The binder covers a compact patch on the PhiH1 repressor-like protein from Halobacteria. Helices supply a hydrophobic surface with charged side chains alongside, and nearby loops and a strand complete the site. All structures and outcomes here are computed predictions, with no binding measured in the lab.

Target: MSTAEPIMDADDMRDADWAILEVLREGRANAPLIAEQAGYSAQYVRERLGRLKQDDIVEPLGHGMYAINPEEIPNREDGDA

Starting minibinder, 67 residues: SYNPFFDVRDYPSPEEGVMDVVMYFLLRGETGEREVRRQIRELSRYSGLSEAKVRRLYDQVRREWEQ

The two are predicted to dock like this:
Amino acid sequence: MSTAEPIMDADDMRDADWAILEVLREGRANAPLIAEQAGYSAQYVRERLGRLKQDDIVEPLGHGMYAINPEEIPNREDGDA
Amino acid sequence: SYNPFFDVRDYPSPEEGVMDVVMYFLLRGETGEREVRRQIRELSRYSGLSEAKVRRLYDQVRREWEQ
Repeated sequence: MSTAEPIMDADDMRDADWAILEVLREGRANAPLIAEQAGYSAQYVRERLGRLKQDDIVEPLGHGMYAINPEEIPNREDGDA
Repeated sequence: SYNPFFDVRDYPSPEEGVMDVVMYFLLRGETGEREVRRQIRELSRYSGLSEAKVRRLYDQVRREWEQ
């Protein structure tokens, strides 16, 4: 069991988390914009953004906007290669 | 399809929902005069806030966005 309690790796990521990150790779966005583009409710997006922020995968920019921290994003396809 | 006006109800306060949805429209570039009038009417309807109050929130977010 990991000693770092709030660590997300690729297996902990939900489909919505990956979709949120894909939107944010295009530029800064807030929850309603992410919800429109990712296909999830804005409330669910806000919940997932909170979890991603807790692990520093995203950072808040103020005014409800977020950006990614690329070095903190788990490896999706080649994580164990 | 996505309806941002429904999202205004999911916030802890109607003012917060209005401001986030206003920012959504700004990020999409929907800033024409006719579009903004419609946004304010719909935000007022869905939030329960008066149009005058929604206009003030719109102007606040717009000023912050333009800086």

The binder's second helix lays M23, Y24 and L27 across target P32, L33 and M65, while binder R28 pairs with target E36. The first helix and its flanking loops reach target A35, A42 and R46, and the fourth helix meets target H63. Each variant is made from, and compared with, the best design so far, called the parent sequence. Replacements are always in the binder.

What do D7→E, Y24→A and L27→F do together?

Result: The variant is far inferior by the score. In the parent, D7 rests on target A42, Y24 covers target P32, L33 and E36, and L27 fits among target A29, N30, L33 and M65. The variant cannot be placed reliably. Removing one ring while crowding in another may spoil the second helix's fit.

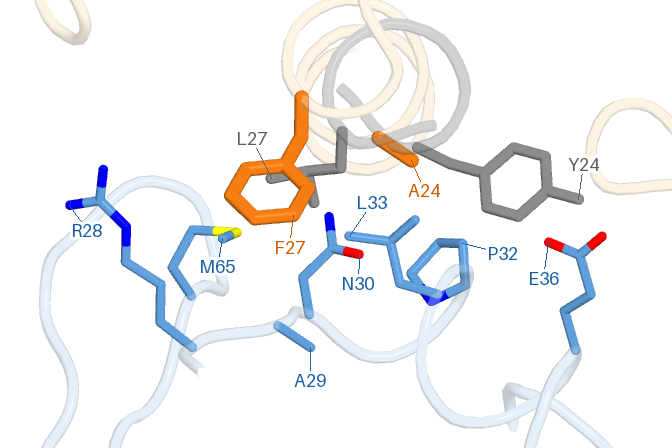
Y24→A and L27→F, with old side chains gray, new ones orange, and target residues including P32, L33 and M65 blue. Only one of the repeated predictions is pictured each time, with dashes for its possible hydrogen bonds; the discussion ignores those that don't recur across predictions.

How do Y11→K, D20→F and L27→D fare?

Result: They underperform badly in silico. Loop residue Y11 hydrogen-bonds to target R46 in the parent, and the backbone of D20 to target N30. No dependable pose emerges for the variant. Plausibly, lysine repels the arginine and aspartate is costly to bury in leucine's hydrophobic seat.

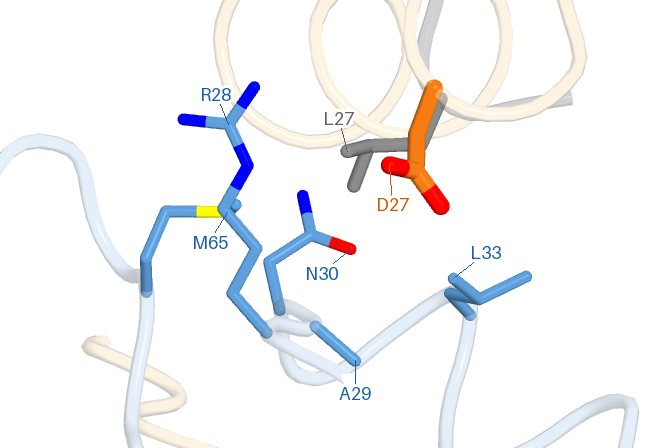
L27→D, overlaid on the parent's pose, near target A29, L33 and M65.

What about D20→W, Y24→D and R28→K, all on the second helix?

Result: By the score, this combination is far inferior. The parent's Y24 and R28 both engage target E36, through a hydrogen bond and a salt bridge respectively. Aspartate at 24 would bring like charges together, though the variant's placement is too uncertain to confirm this.

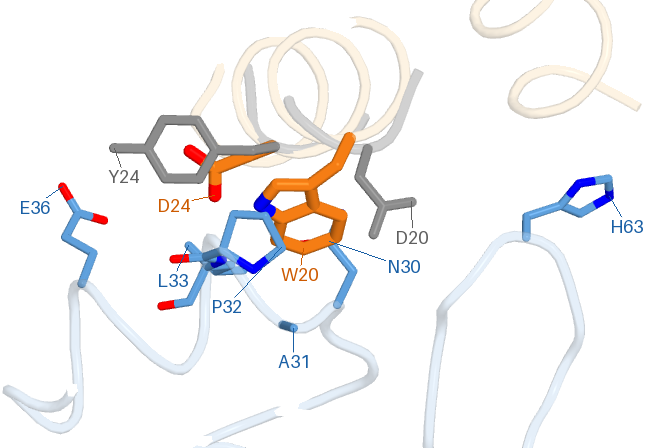
D20→W and Y24→D on the parent's pose, with target N30, P32, L33 and E36.

What follows from D10→M and M23→S?

Result: The variant underperforms in silico. On the first helix, D10's backbone hydrogen bond to target R46 gives way to a methionine that only grazes Q43 and R46. Serine gives up M23's packing on target M65 and just brushes N30 and H63. Binder Y2 takes over target A42 from D7, which gains a salt bridge to target R46, apparently too little compensation.

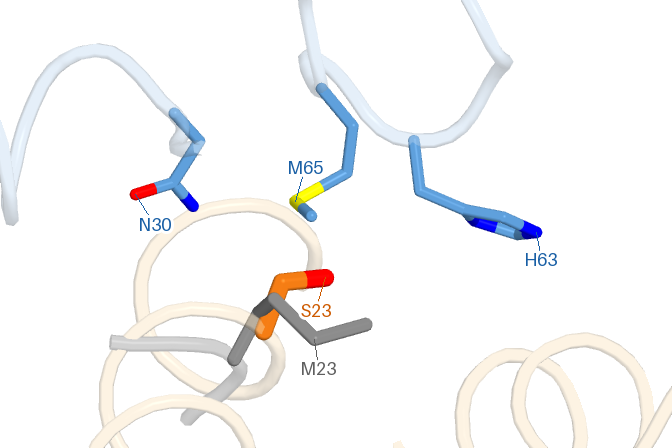
M23→S beside target N30, H63 and M65.

How does the design respond to D20→E and E64→R?

Result: It is inferior by the score, and by a wide margin. E20 keeps the backbone bond to target N30 and adds packing on P32. R64 still lies against target H63 and adds a hydrogen bond. Binder D7 loses target A42, but the contacts do not explain so large a drop.

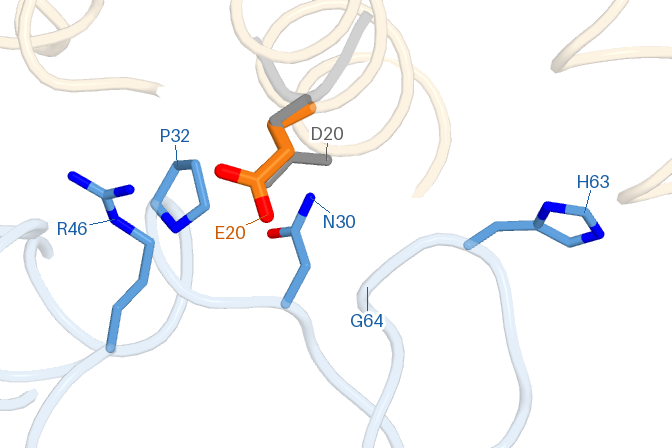
D20→E with target N30, P32, R46 and H63.

What happens with Y24→Q and R28→K?

Result: In silico, the pair underperforms heavily. Both original residues lean on target L33 and E36, whereas the variant finds no convincing position. Glutamine can still hydrogen-bond and lysine is still positive, so the missing aromatic ring is a reasonable suspect.

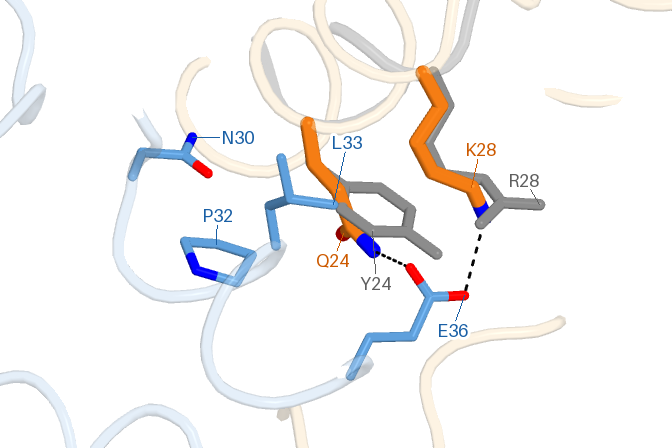
Y24→Q and R28→K facing target P32, L33 and E36.

Where do Y2→K, D20→H and R28→Y lead?

Result: To a variant far inferior by the score. The parent's Y2, in the opening loop, covers target P32, A35 and E36. These replacements remove that ring and the charge that binder R28 offers target E36. Either loss could matter, but the new contacts cannot be trusted.

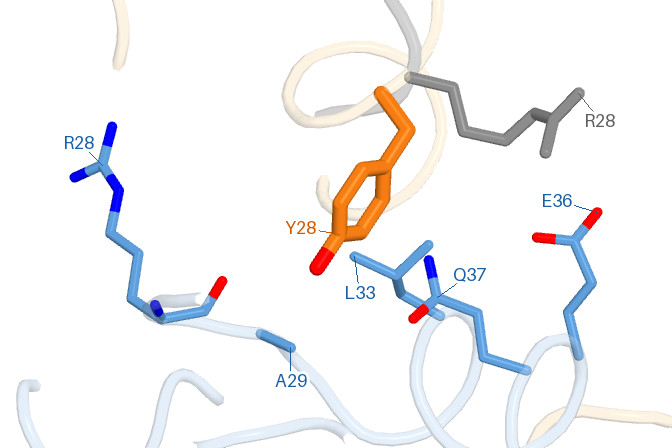
Binder R28→Y, superimposed on the parent's pose, near target L33, E36 and Q37.

What if P4→V accompanies D10→M and M23→S?

Result: This variant is inferior to the parent by the score. P4, on the first helix, has no steady target contact, and valine only skims target P32. M10 and S23 again trade a backbone bond to target R46 and packing on M65 for glancing contacts. Binder D7 gains a salt bridge to target R46, while binder Y2 loses target A35.

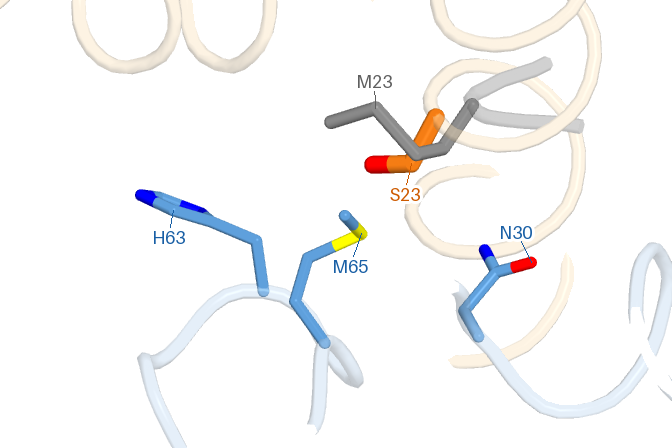
M23→S in this variant, with target N30, H63 and M65.

How do Y2→W and Y11→E compare with the parent?

Result: They underperform sharply in silico. Tryptophan keeps target P32 and E36 but loses A35 and tyrosine's hydrogen bond to the P32 backbone. E11 exchanges packing and a hydrogen bond on target R46 for a salt bridge, and binder D20 also pairs with that arginine. Charge pairing seems not to replace well-fitted rings here.

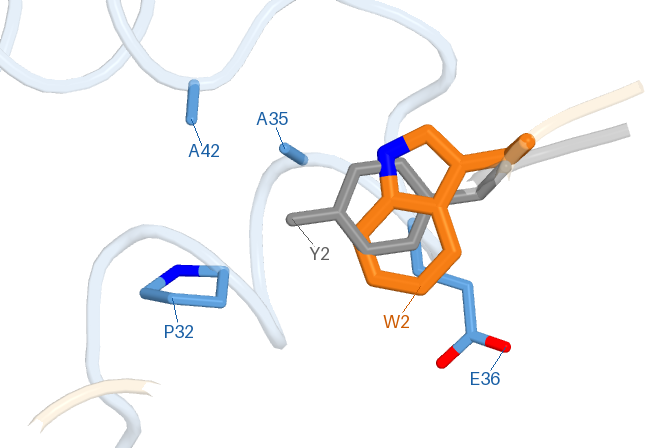
Y2→W with target P32, A35, E36 and A42.

What comes of D10→T and R28→K?

Result: The variant outperforms the parent in silico, and both replacements enter the parent sequence. Threonine keeps the backbone bond to target R46, adds another hydrogen bond to it and packs against Q43. Lysine retains the salt bridge to target E36 but loses L33. The added contacts suggest threonine helps, although neither replacement is tested alone. R28→K is evidently tolerable here, which casts more suspicion on its earlier companions.

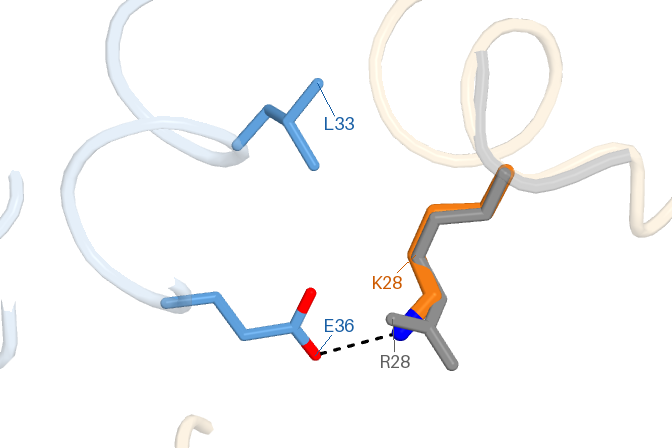
Binder R28→K beside target L33 and E36.

What is the effect of Y2→F, D7→V and V36→A?

Result: This variant is superior by the score and becomes the parent sequence. F2 covers target P32, A35 and E36 just as Y2 does in the preceding parent, where its hydrogen bond is already absent. V7 holds target A42 and adds P32, a nonpolar surface that may suit valine better than aspartate. Binder position 36, on the third helix, has no steady target contact either way. Elsewhere, K28 picks up target L33, T10 loses target Q43, and Y11 loses its hydrogen bond to target R46. The credit cannot be divided among the replacements.

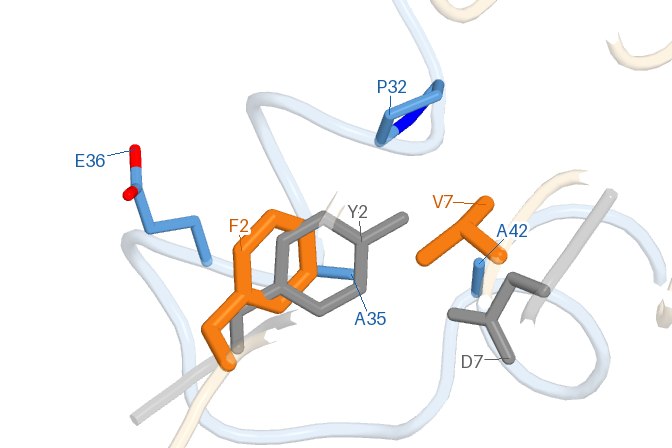
Y2→F and D7→V against target P32, A35, E36 and A42.

What do E33→P, V54→T and W65→Y change?

Result: The variant is about level by the score, so the parent stays. Binder positions 33 and 54, on the third and fourth helices, make no steady target contact before or after. W65, also on the fourth, rests on target R28 and M65, while tyrosine merely brushes that arginine. Binder M23 also loses a contact with target H63. These contacts may be dispensable.

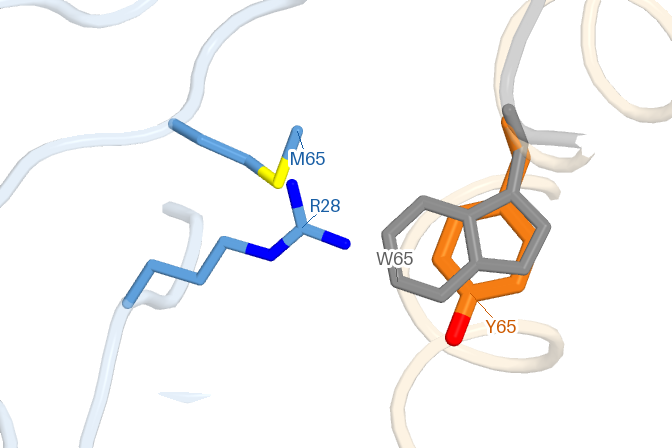
W65→Y next to target R28 and M65.

How do V7→T and Y24→Q perform?

Result: They greatly underperform in silico. V7 and Y24 both press on target P32 in the parent, and no reliable arrangement is predicted for the variant. Making both more polar probably leaves the proline poorly covered.

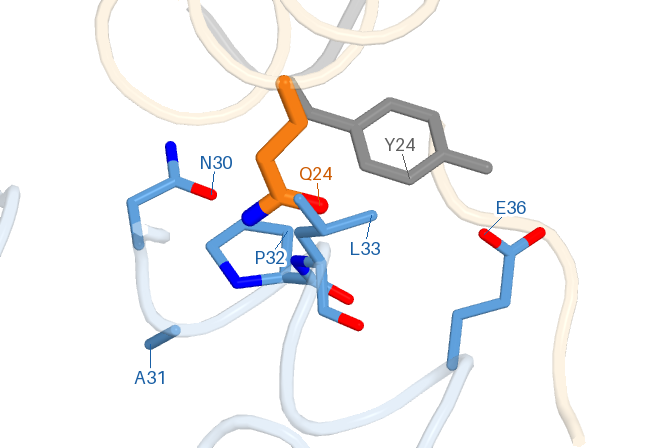
Y24→Q, mapped onto the parent's pose, with target P32, L33 and E36.

And F2→N, Y24→N and E64→H?

Result: By the score, the variant is far inferior. Small amides replace the rings over target P32 and E36, and histidine replaces a glutamate that now hydrogen-bonds to target H63. The docking is uncertain, but lost aromatic surface is a likely cause.

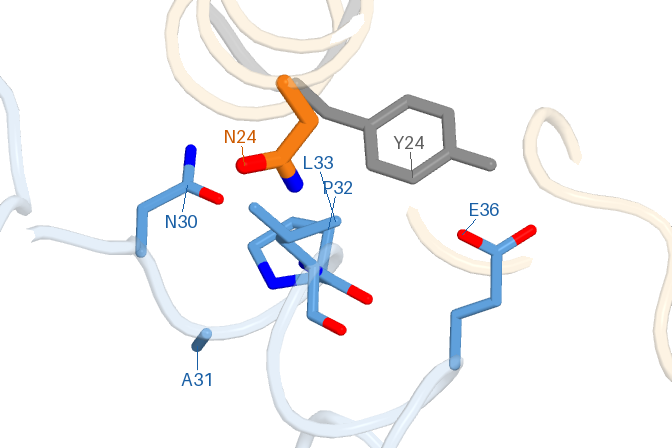
Y24→N on the parent's pose, near target P32, L33 and E36.

What do V7→K, K28→N and E64→I bring?

Result: The design underperforms severely in silico, with no credible pose. Lysine puts a charge where valine meets target P32 and A42, asparagine cannot form the salt bridge to target E36, and isoleucine's side chain cannot hydrogen-bond to target H63. Any of these could contribute.

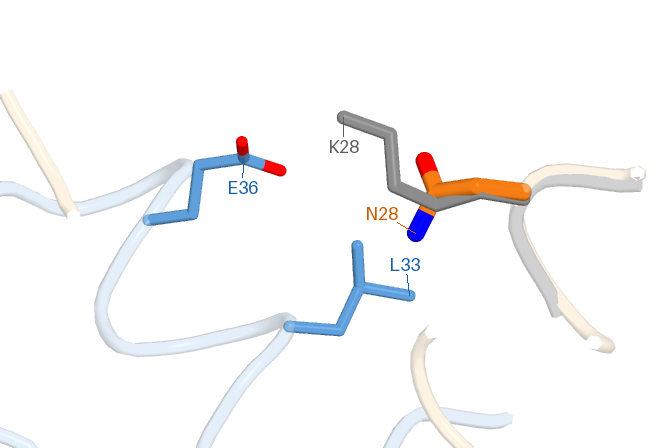
K28→N, overlaid on the parent's pose, beside target L33 and E36.

How does a variant with Y24→V and K28→E do?

Result: It proves far inferior by the score, and its position on the target is unresolved. Valine is hydrophobic but lacks tyrosine's reach across target P32 and L33 and its hydroxyl for E36. Glutamate at binder position 28 would presumably repel target E36, which lysine attracts.

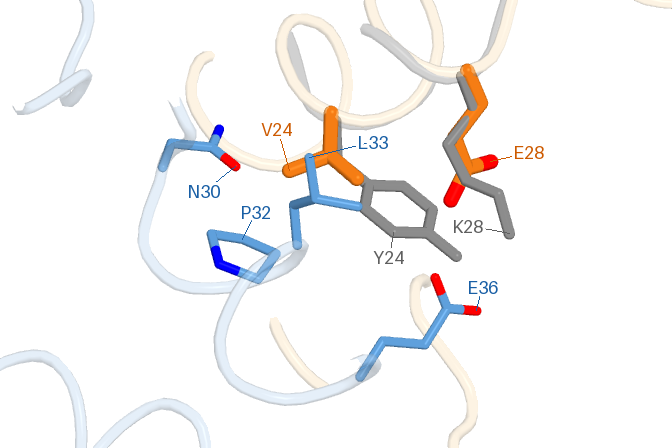
Y24→V and K28→E on the parent's pose, with target P32, L33 and E36.

The best design overall carries Y2→F, D7→V, D10→T, R28→K and V36→A. It outperforms the start in silico, and its interface is predicted with confidence.

Final sequence: SFNPFFVVRTYPSPEEGVMDVVMYFLLKGETGEREARRQIRELSRYSGLSEAKVRRLYDQVRREWEQ

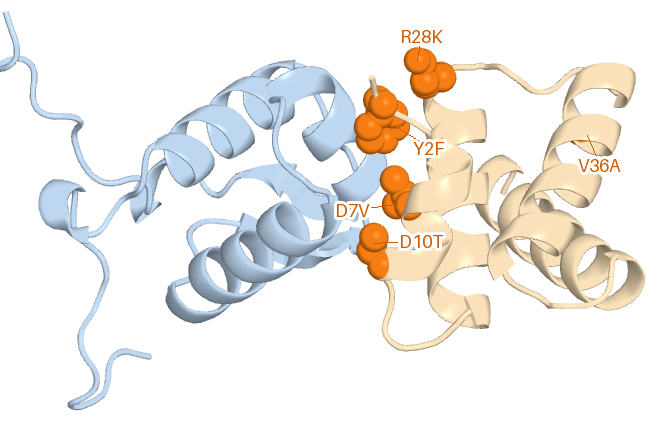
The final complex, with the target pale blue, the binder pale orange and side chains that differ from the start as orange spheres.

The predictions favor a binder that covers target P32 and L33 with nonpolar side chains and gives target E36 polar partners. Binder Y24 does both. Every variant replacing it falls far behind, though always with other replacements present. Around it, the favored design has phenylalanine at 2, a small hydrophobe at 7, methionine at 23 and leucine at 27 against target M65, and a positive side chain at 28 for target E36.

At the edges, the predictions favor meeting target R46 with hydrogen bonds from T10 and the ring of Y11, keeping D20 by target N30 and E64 by target H63. Binder position 65 appears to accept either tryptophan or tyrosine. They argue against shrinking the central side chains, putting charges on the hydrophobic patch, facing target E36 with an acid, or giving up close packing for extra salt bridges.